# Mutating an antibody Fv against a bacteriocin immunity protein

The target is a bacteriocin immunity protein from Betaproteobacteria: MKSLTTEQKQELVDIINDEYGNALDFDDFTNALLGLLEDVPGFETAQEGTINKLTQQLWRKYHD

The starting Fv, numbered sequentially along each chain: VH: EVQLVQSGAEVKKPGESLKISCKGSGYSFKNYYIGWVRQMPGKGLEWMGMIQPGRSTTYYSEKFKVQVTISADKSISTAYLQWSSLKASDTAMYYCARADPIYSWGMFYWGQGTLVTVSS VL: DIVMTQTPLSLSVTPGQPASISCRSSQSLLDDDGINYLHWYLQKPGQSPQLLIYEASNRFSGVPDRFSGSGSGTDFTLKISRVEAEDVGVYYCMQTFEYSQTFGQGTKVEIK

A model of the two together, with the target as the first chain:
């Protein structure tokens, strides 16, 4: 999976925020994000380390 | 107060199995990673792997990935490090640490260590 | 794996004098959001490691301000402005940029 832009990352955070609100804990945030990524081309072949880092980056943005 | 309390020291023989534990308290166990770190006598620190207990997702150092199993039981806030067949070269101090995902997996809190001695 | 190289491996310091420890990574630890995935730990004799600096430059709670971290990308430095007796131990840098995380070899700091 190629790197997402800062704008694309913020868009994913906004989708989660709109659907689930701004108070998810990390475990629930991770579940929500992985659900969105299942529909993204290349997710199935992405390295687990790449997904893990993306999750952490988006989690930071979600918390501000 | 955040605490990680590890199981006591172990003296084992080569070929025996072993499972050591790390119990977390004072925080939401499922929302933080637990990492395991080996320190052989007189040597530096080696990262072995980590687990996200909420998802039971485990990440291993390539060096350790076939040598140990990392697991967790979130109902009792406990992570585990396990060997199916110990070797003398497994003699070391083993630390667990809580890694914080918001701070780039910095390990902010550490257990007291479990000394494992494997000898004939 | 990302190789973390510390220099010096051993440092003998007169109390009250500064100390500086270098950590170099085999690839950049800077992500596209501007965060360096580099942390510094101290292991005092007979103790568990403790976090000093996270994300290259942030002091962990309770860490004295004589400790500071700097650097970005592949080159990082931990400085102790005035070494005290309780600063004796082994200092490690650690990268968490890849999921297979790695420590440097350690720098032993002693008092002369």
């Amino acid at each position: 999976m190629k790197s997402l832009t800062t704008e694309q990352k913020q868009e994913l955070v906004d989708i989660i925020n709109d659907e689930y609100g701004n108070a998810l804990d990390f475990d629930d945030f991770t579940n929500a994000l992985l659900g969105l990524l299942e529909d993204v081309p290349g997710f199935e072949t992405a390295q687990e380390g790449t997904i893990n880092k993306l999750t952490q980056q988006l989690w930071r943005k979600y918390h501000d | 107060e955040v605490q990680l309390v590890q199981s006591g020291a172990e003296v084992k023989k080569p070929g025996e199995s072993l499972k050591i534990s790390c119990k977390g308290s004072g925080y939401s166990f499922k929302n933080y990673y637990i990492g395991w770190v080996r320190q052989m006598p007189g040597k530096g620190l080696e990262w072995m792997g980590m687990i996200q207990p909420g998802r039971s997702t485990t990440y291993y150092s390539e060096k350790f990935k076939v040598q140990v199993t990392i697991s967790a039981d979130k109902s009792i806030s406990t992570a585990y490090l396990q060997w199916s067949s110990l070797k003398a070269s497994d003699t070391a101090m083993y630390y667990c640490a809580r890694a914080d995902p918001i701070y780039s997996w910095g390990m902010f809190y550490w257990g007291q260590g479990t000394l494992v001695t494997v000898s004939s | 794996d990302i190789v973390m190289t510390q220099t010096p491996l051993s440092l003998s310091v007169t109390p009250g004098q500064p100390a500086s420890i270098s950590c170099r990574s085999s690839q950049s630890l800077l992500d596209d959001d501007g965060i360096n995935y580099l942390h510094w730990y101290l292991q005092k004799p007979g103790q568990s490691p403790q976090l000093l600096i996270y994300e290259a430059s942030n002091r962990f709670s309770g860490v004295p301000d004589r400790f500071s971290g700097s650097g970005s990308g592949t080159d990082f430095t931990l400085k102790i402005s005035r070494v005290e007796a309780e600063d004796v131990g082994v200092y490690y840098c650690m990268q968490t940029f890849e999921y297979s995380q790695t420590f440097g070899q350690g720098t032993k700091v002693e008092i002369k």

However plausible, the structures and binding effects here are all computed rather than measured.

## VH Y59K

Q: Does VH Y59K bind the target more tightly than its parent, the starting Fv?

A: No, predicted binding is weaker. In CDR-H2, Y59 rests against target E48 and N52 and hydrogen bonds to N52. Lysine might seem a natural partner for E48, but the mutant cannot be placed reliably. The ring's fit probably matters more than a possible charge pair.

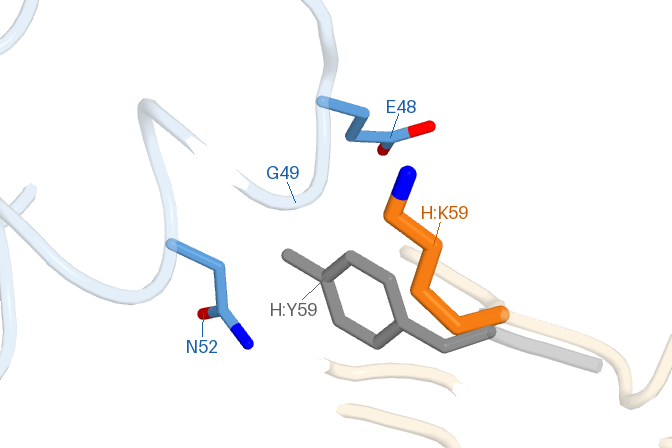
VH Y59K laid onto the parent's pose, with the old side chain gray, the new one orange, and target E48, G49 and N52 blue. Throughout, dashed lines are the polar contacts of just the one model drawn; only those that persist from model to model count as bonds in the text.

## VH I102R

Q: What does VH I102R do to complex formation?

A: Complex formation is predicted to be disfavored. In CDR-H3, I102 lies against target W59 and H63, and its backbone hydrogen bonds to R60. The mutant's pose is uncertain, but arginine presumably spoils a nonpolar contact while bringing positive charge near R60.

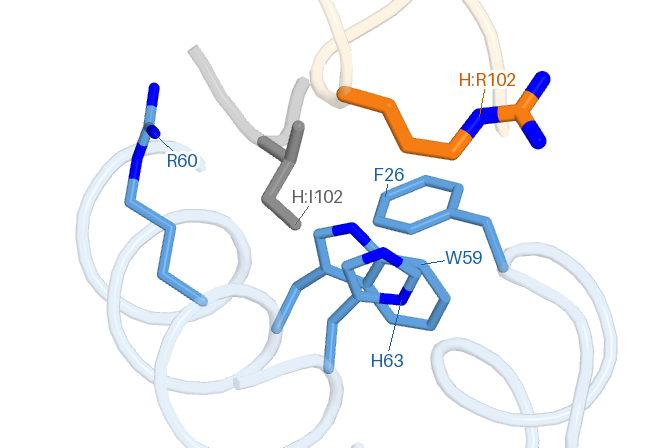
VH I102R with target F26, W59, R60 and H63.

## VL D33P

Q: Would VL D33P outcompete the parent for the target?

A: Yes, it is predicted to, and it becomes the parent. This CDR-L1 position trades salt bridges with target K9 and K61 for a proline against R60. Nearby, VL D31 gains a salt bridge to target K53, VL D32 now bonds to target Q57 through its backbone, and VL F97 loses its packing against K53. Proline may hold the loop in a shape that serves its neighbors.

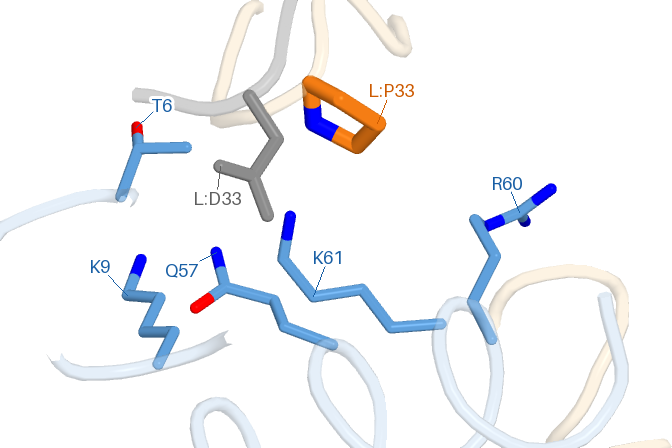
VL D33P with target K9, Q57, R60 and K61.

## VH N31M

Q: Does VH N31M bind more tightly than this parent?

A: No, modelled binding is far weaker. In CDR-H1, N31 touches target D25 and F26, and hydrogen bonds to D25 and the backbone of F26 and D27. No dependable structure emerges with methionine, which lacks the amide that likely anchors this network.

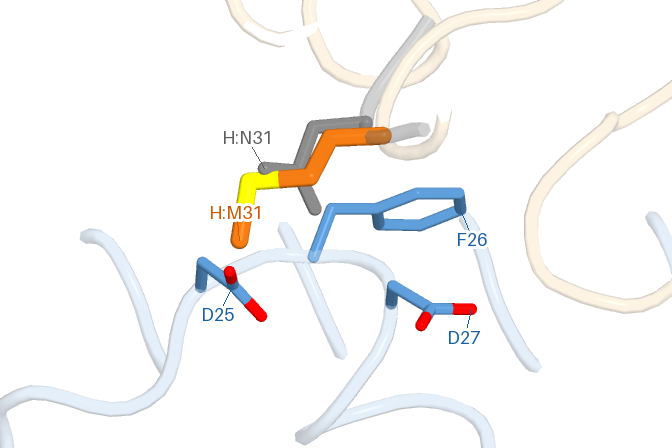
VH N31M laid onto the parent's pose, beside target D25, F26 and D27.

## VH Q52M

Q: How should VH Q52M affect complex formation?

A: It is predicted to be strongly disfavored. In CDR-H2, Q52 leans on target F26. Methionine could in principle do the same, and the mutant's placement is unresolved, so the contacts do not explain this loss.

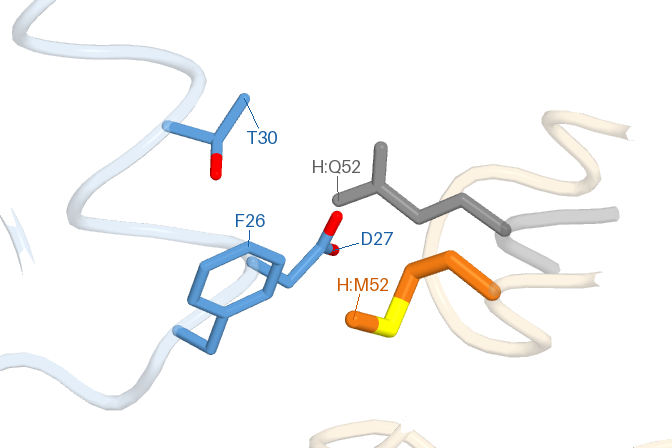
VH Q52M with target F26, D27 and T30.

## VH N31I

Q: Would VH N31I outcompete the parent?

A: No, it is expected to lose badly. Like methionine, isoleucine yields no trustworthy pose and cannot make the side-chain hydrogen bonds to target D25, F26 and D27. Two differently shaped hydrophobic residues fail here, suggesting that polarity is what counts.

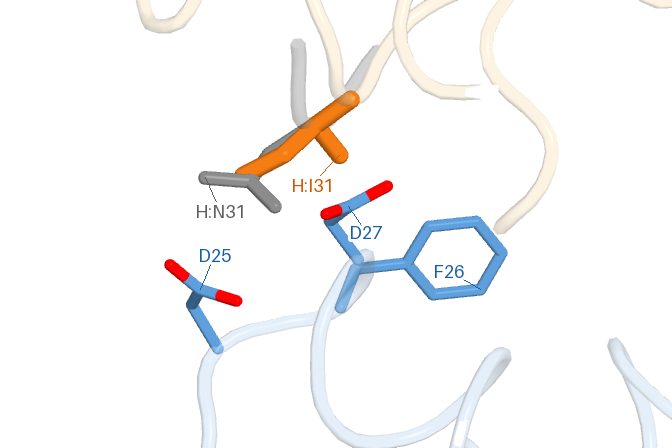
VH N31I with target D25, F26 and D27.

## VL D32G

Q: Does VL D32G tighten binding relative to the parent?

A: No, predicted binding is much weaker. In CDR-L1, D32 forms a salt bridge with target K9 and a backbone hydrogen bond to Q57. The mutant's geometry is uncertain, but glycine removes the charge and may loosen the loop.

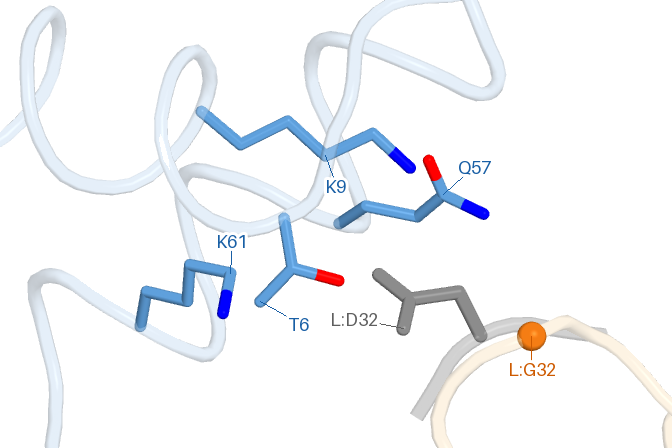
VL D32G laid onto the parent's pose, near target K9, Q57 and K61.

## VH R55I

Q: What happens to complex formation with VH R55I?

A: The prediction is strongly unfavorable. In CDR-H2, R55 contacts target T30 and hydrogen bonds to target N31. Isoleucine gives no reliable model; it is probably too short, and has no polar group to keep that bond.

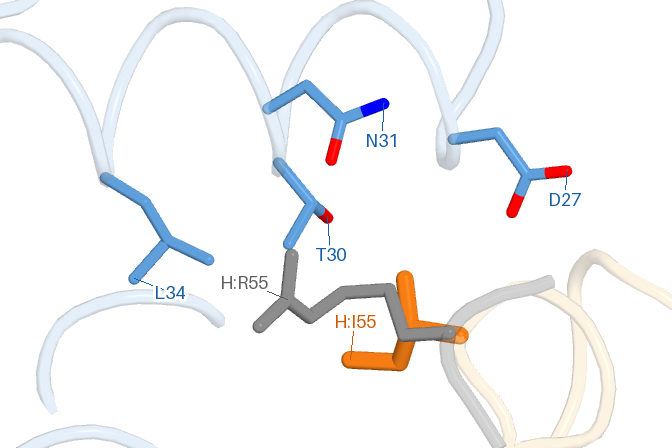
VH R55I with target D27, T30, N31 and L34.

## VH S104K

Q: Would VH S104K beat the parent to the target?

A: No, it is predicted to lose by a wide margin. In CDR-H3, S104 hydrogen bonds to target R60. How the mutant sits is unclear, but a long, positive side chain near target R60 and K53 could bring both crowding and repulsion.

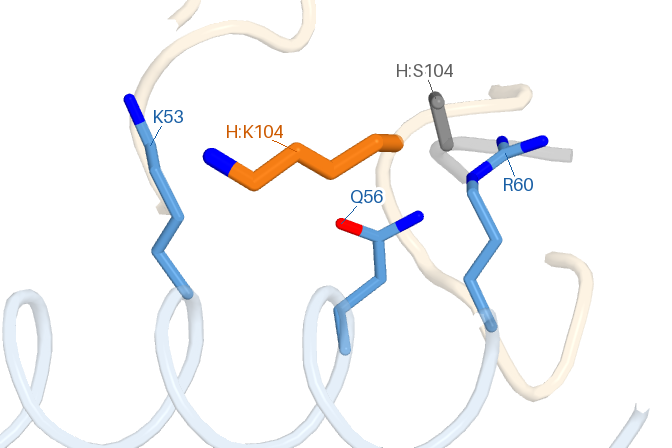
VH S104K laid onto the parent's pose, near target K53, Q56 and R60.

## VH P101S

Q: Does VH P101S hold the target more tightly than the parent?

A: No, computed binding is far weaker. P101 sits against target F26, and its backbone hydrogen bonds to Q56. Serine leaves the pose in doubt, perhaps because it gives up both nonpolar surface and proline's restraint on CDR-H3.

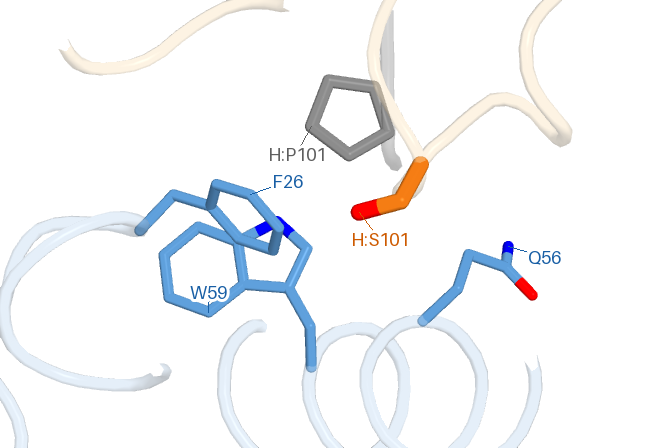
VH P101S laid onto the parent's pose, beside target F26, Q56 and W59.

## VH Q52Y

Q: What does VH Q52Y do to complex formation?

A: It is predicted to be strongly favored, and this mutant becomes the parent. Tyrosine keeps glutamine's contact with target F26 and also reaches D27, touching it and hydrogen bonding to it, although VH R55 loses contact with target T30. A ring with a polar tip seems to suit this aromatic and acidic pair. Methionine offers neither feature.

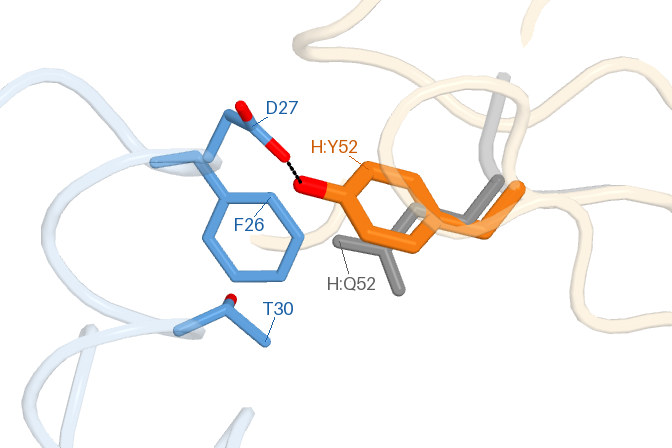
VH Q52Y with target F26, D27 and T30.

## VH I102L

Q: Would VH I102L outcompete this parent?

A: Yes, it is expected to, and the mutation is kept. Leucine retains the contacts with target W59 and H63 and the backbone bond to R60, though it no longer presses against R60. Elsewhere, VL D32 gains a salt bridge to target K61. Unlike arginine, leucine keeps the site nonpolar, and its branching may fit better than isoleucine's.

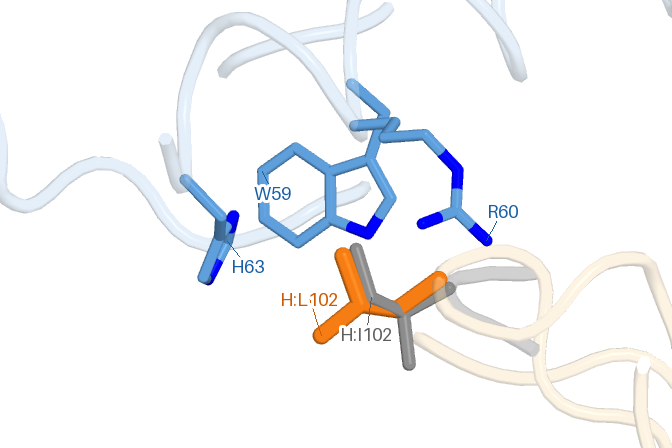
VH I102L with target W59, R60 and H63.

## VL Y99T

Q: Does VL Y99T bind more tightly than the parent?

A: Yes, predicted binding is tighter, and the mutation carries forward. In CDR-L3, Y99 lies against target G49, which threonine only grazes. No new contact accounts for the gain.

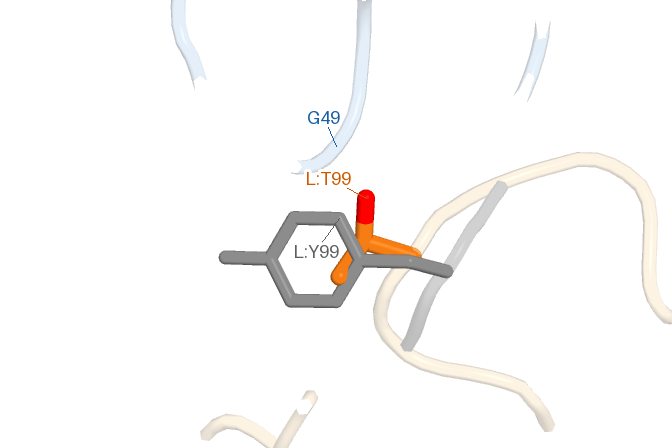
VL Y99T with target G49.

## VH L102E

Q: How should VH L102E affect complex formation?

A: It is predicted to be heavily disfavored. Leucine's contacts with target W59 and H63 give way to a negative charge close to target D64. Other contacts shift both ways: VH S104 gains a bond to target Q56, for example, while VH Y33 loses contact with target F26. Repulsion and lost nonpolar contact are the likely causes, as with arginine here.

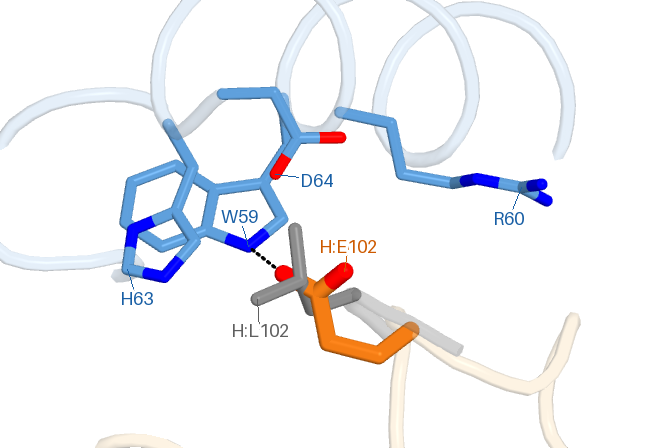
VH L102E with target W59, R60, H63 and D64.

## VL P33G

Q: Would VL P33G outcompete the parent?

A: No, it is predicted to lose. Proline rests on target R60, whereas glycine makes no lasting contact. The VL D31 salt bridge to target K53 and the VL D32 backbone bond to target Q57 also vanish. Both arrive and leave with proline, supporting the idea that it organizes CDR-L1.

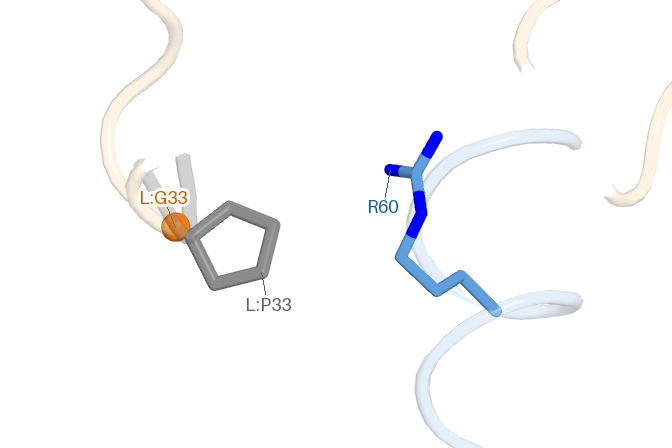
VL P33G with target R60.

## VH Q52Y and I102L with VL D33P and Y99T

The best design carries these four mutations. It has a confidently modelled interface and is predicted to bind far better than the starting Fv.

Its sequence: VH: EVQLVQSGAEVKKPGESLKISCKGSGYSFKNYYIGWVRQMPGKGLEWMGMIYPGRSTTYYSEKFKVQVTISADKSISTAYLQWSSLKASDTAMYYCARADPLYSWGMFYWGQGTLVTVSS VL: DIVMTQTPLSLSVTPGQPASISCRSSQSLLDDPGINYLHWYLQKPGQSPQLLIYEASNRFSGVPDRFSGSGSGTDFTLKISRVEAEDVGVYYCMQTFETSQTFGQGTKVEIK

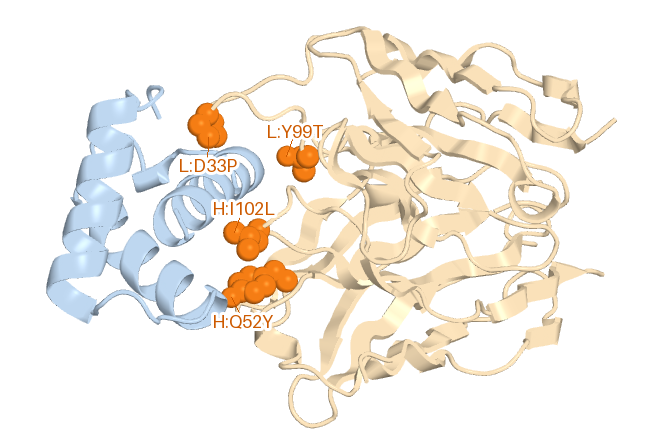
The final complex, with the target pale blue, the binder pale orange and the side chains that differ from the start as orange spheres.

## What this target wants

Around target D25, F26 and D27, the predictions favor hydrogen bonds combined with ring contacts: an amide at VH 31, tyrosine at VH 52 and proline at VH 101. Nearby, they favor arginine at VH 55 for target N31, and tyrosine at VH 59 for target E48 and N52. Target W59 and H63 call for an aliphatic residue at VH 102, with leucine the best of those tried.

Facing target K9, K53 and R60, the predictions favor aspartates at VL 31 and 32 followed by proline at VL 33, though VL 31 itself is untested. They also prefer threonine to tyrosine at VL 99.

They argue against aliphatic replacements at VH 31, 52 and 55, either charge at VH 102, lysine at VH 59 or 104, serine at VH 101, and glycine at VL 32 or 33.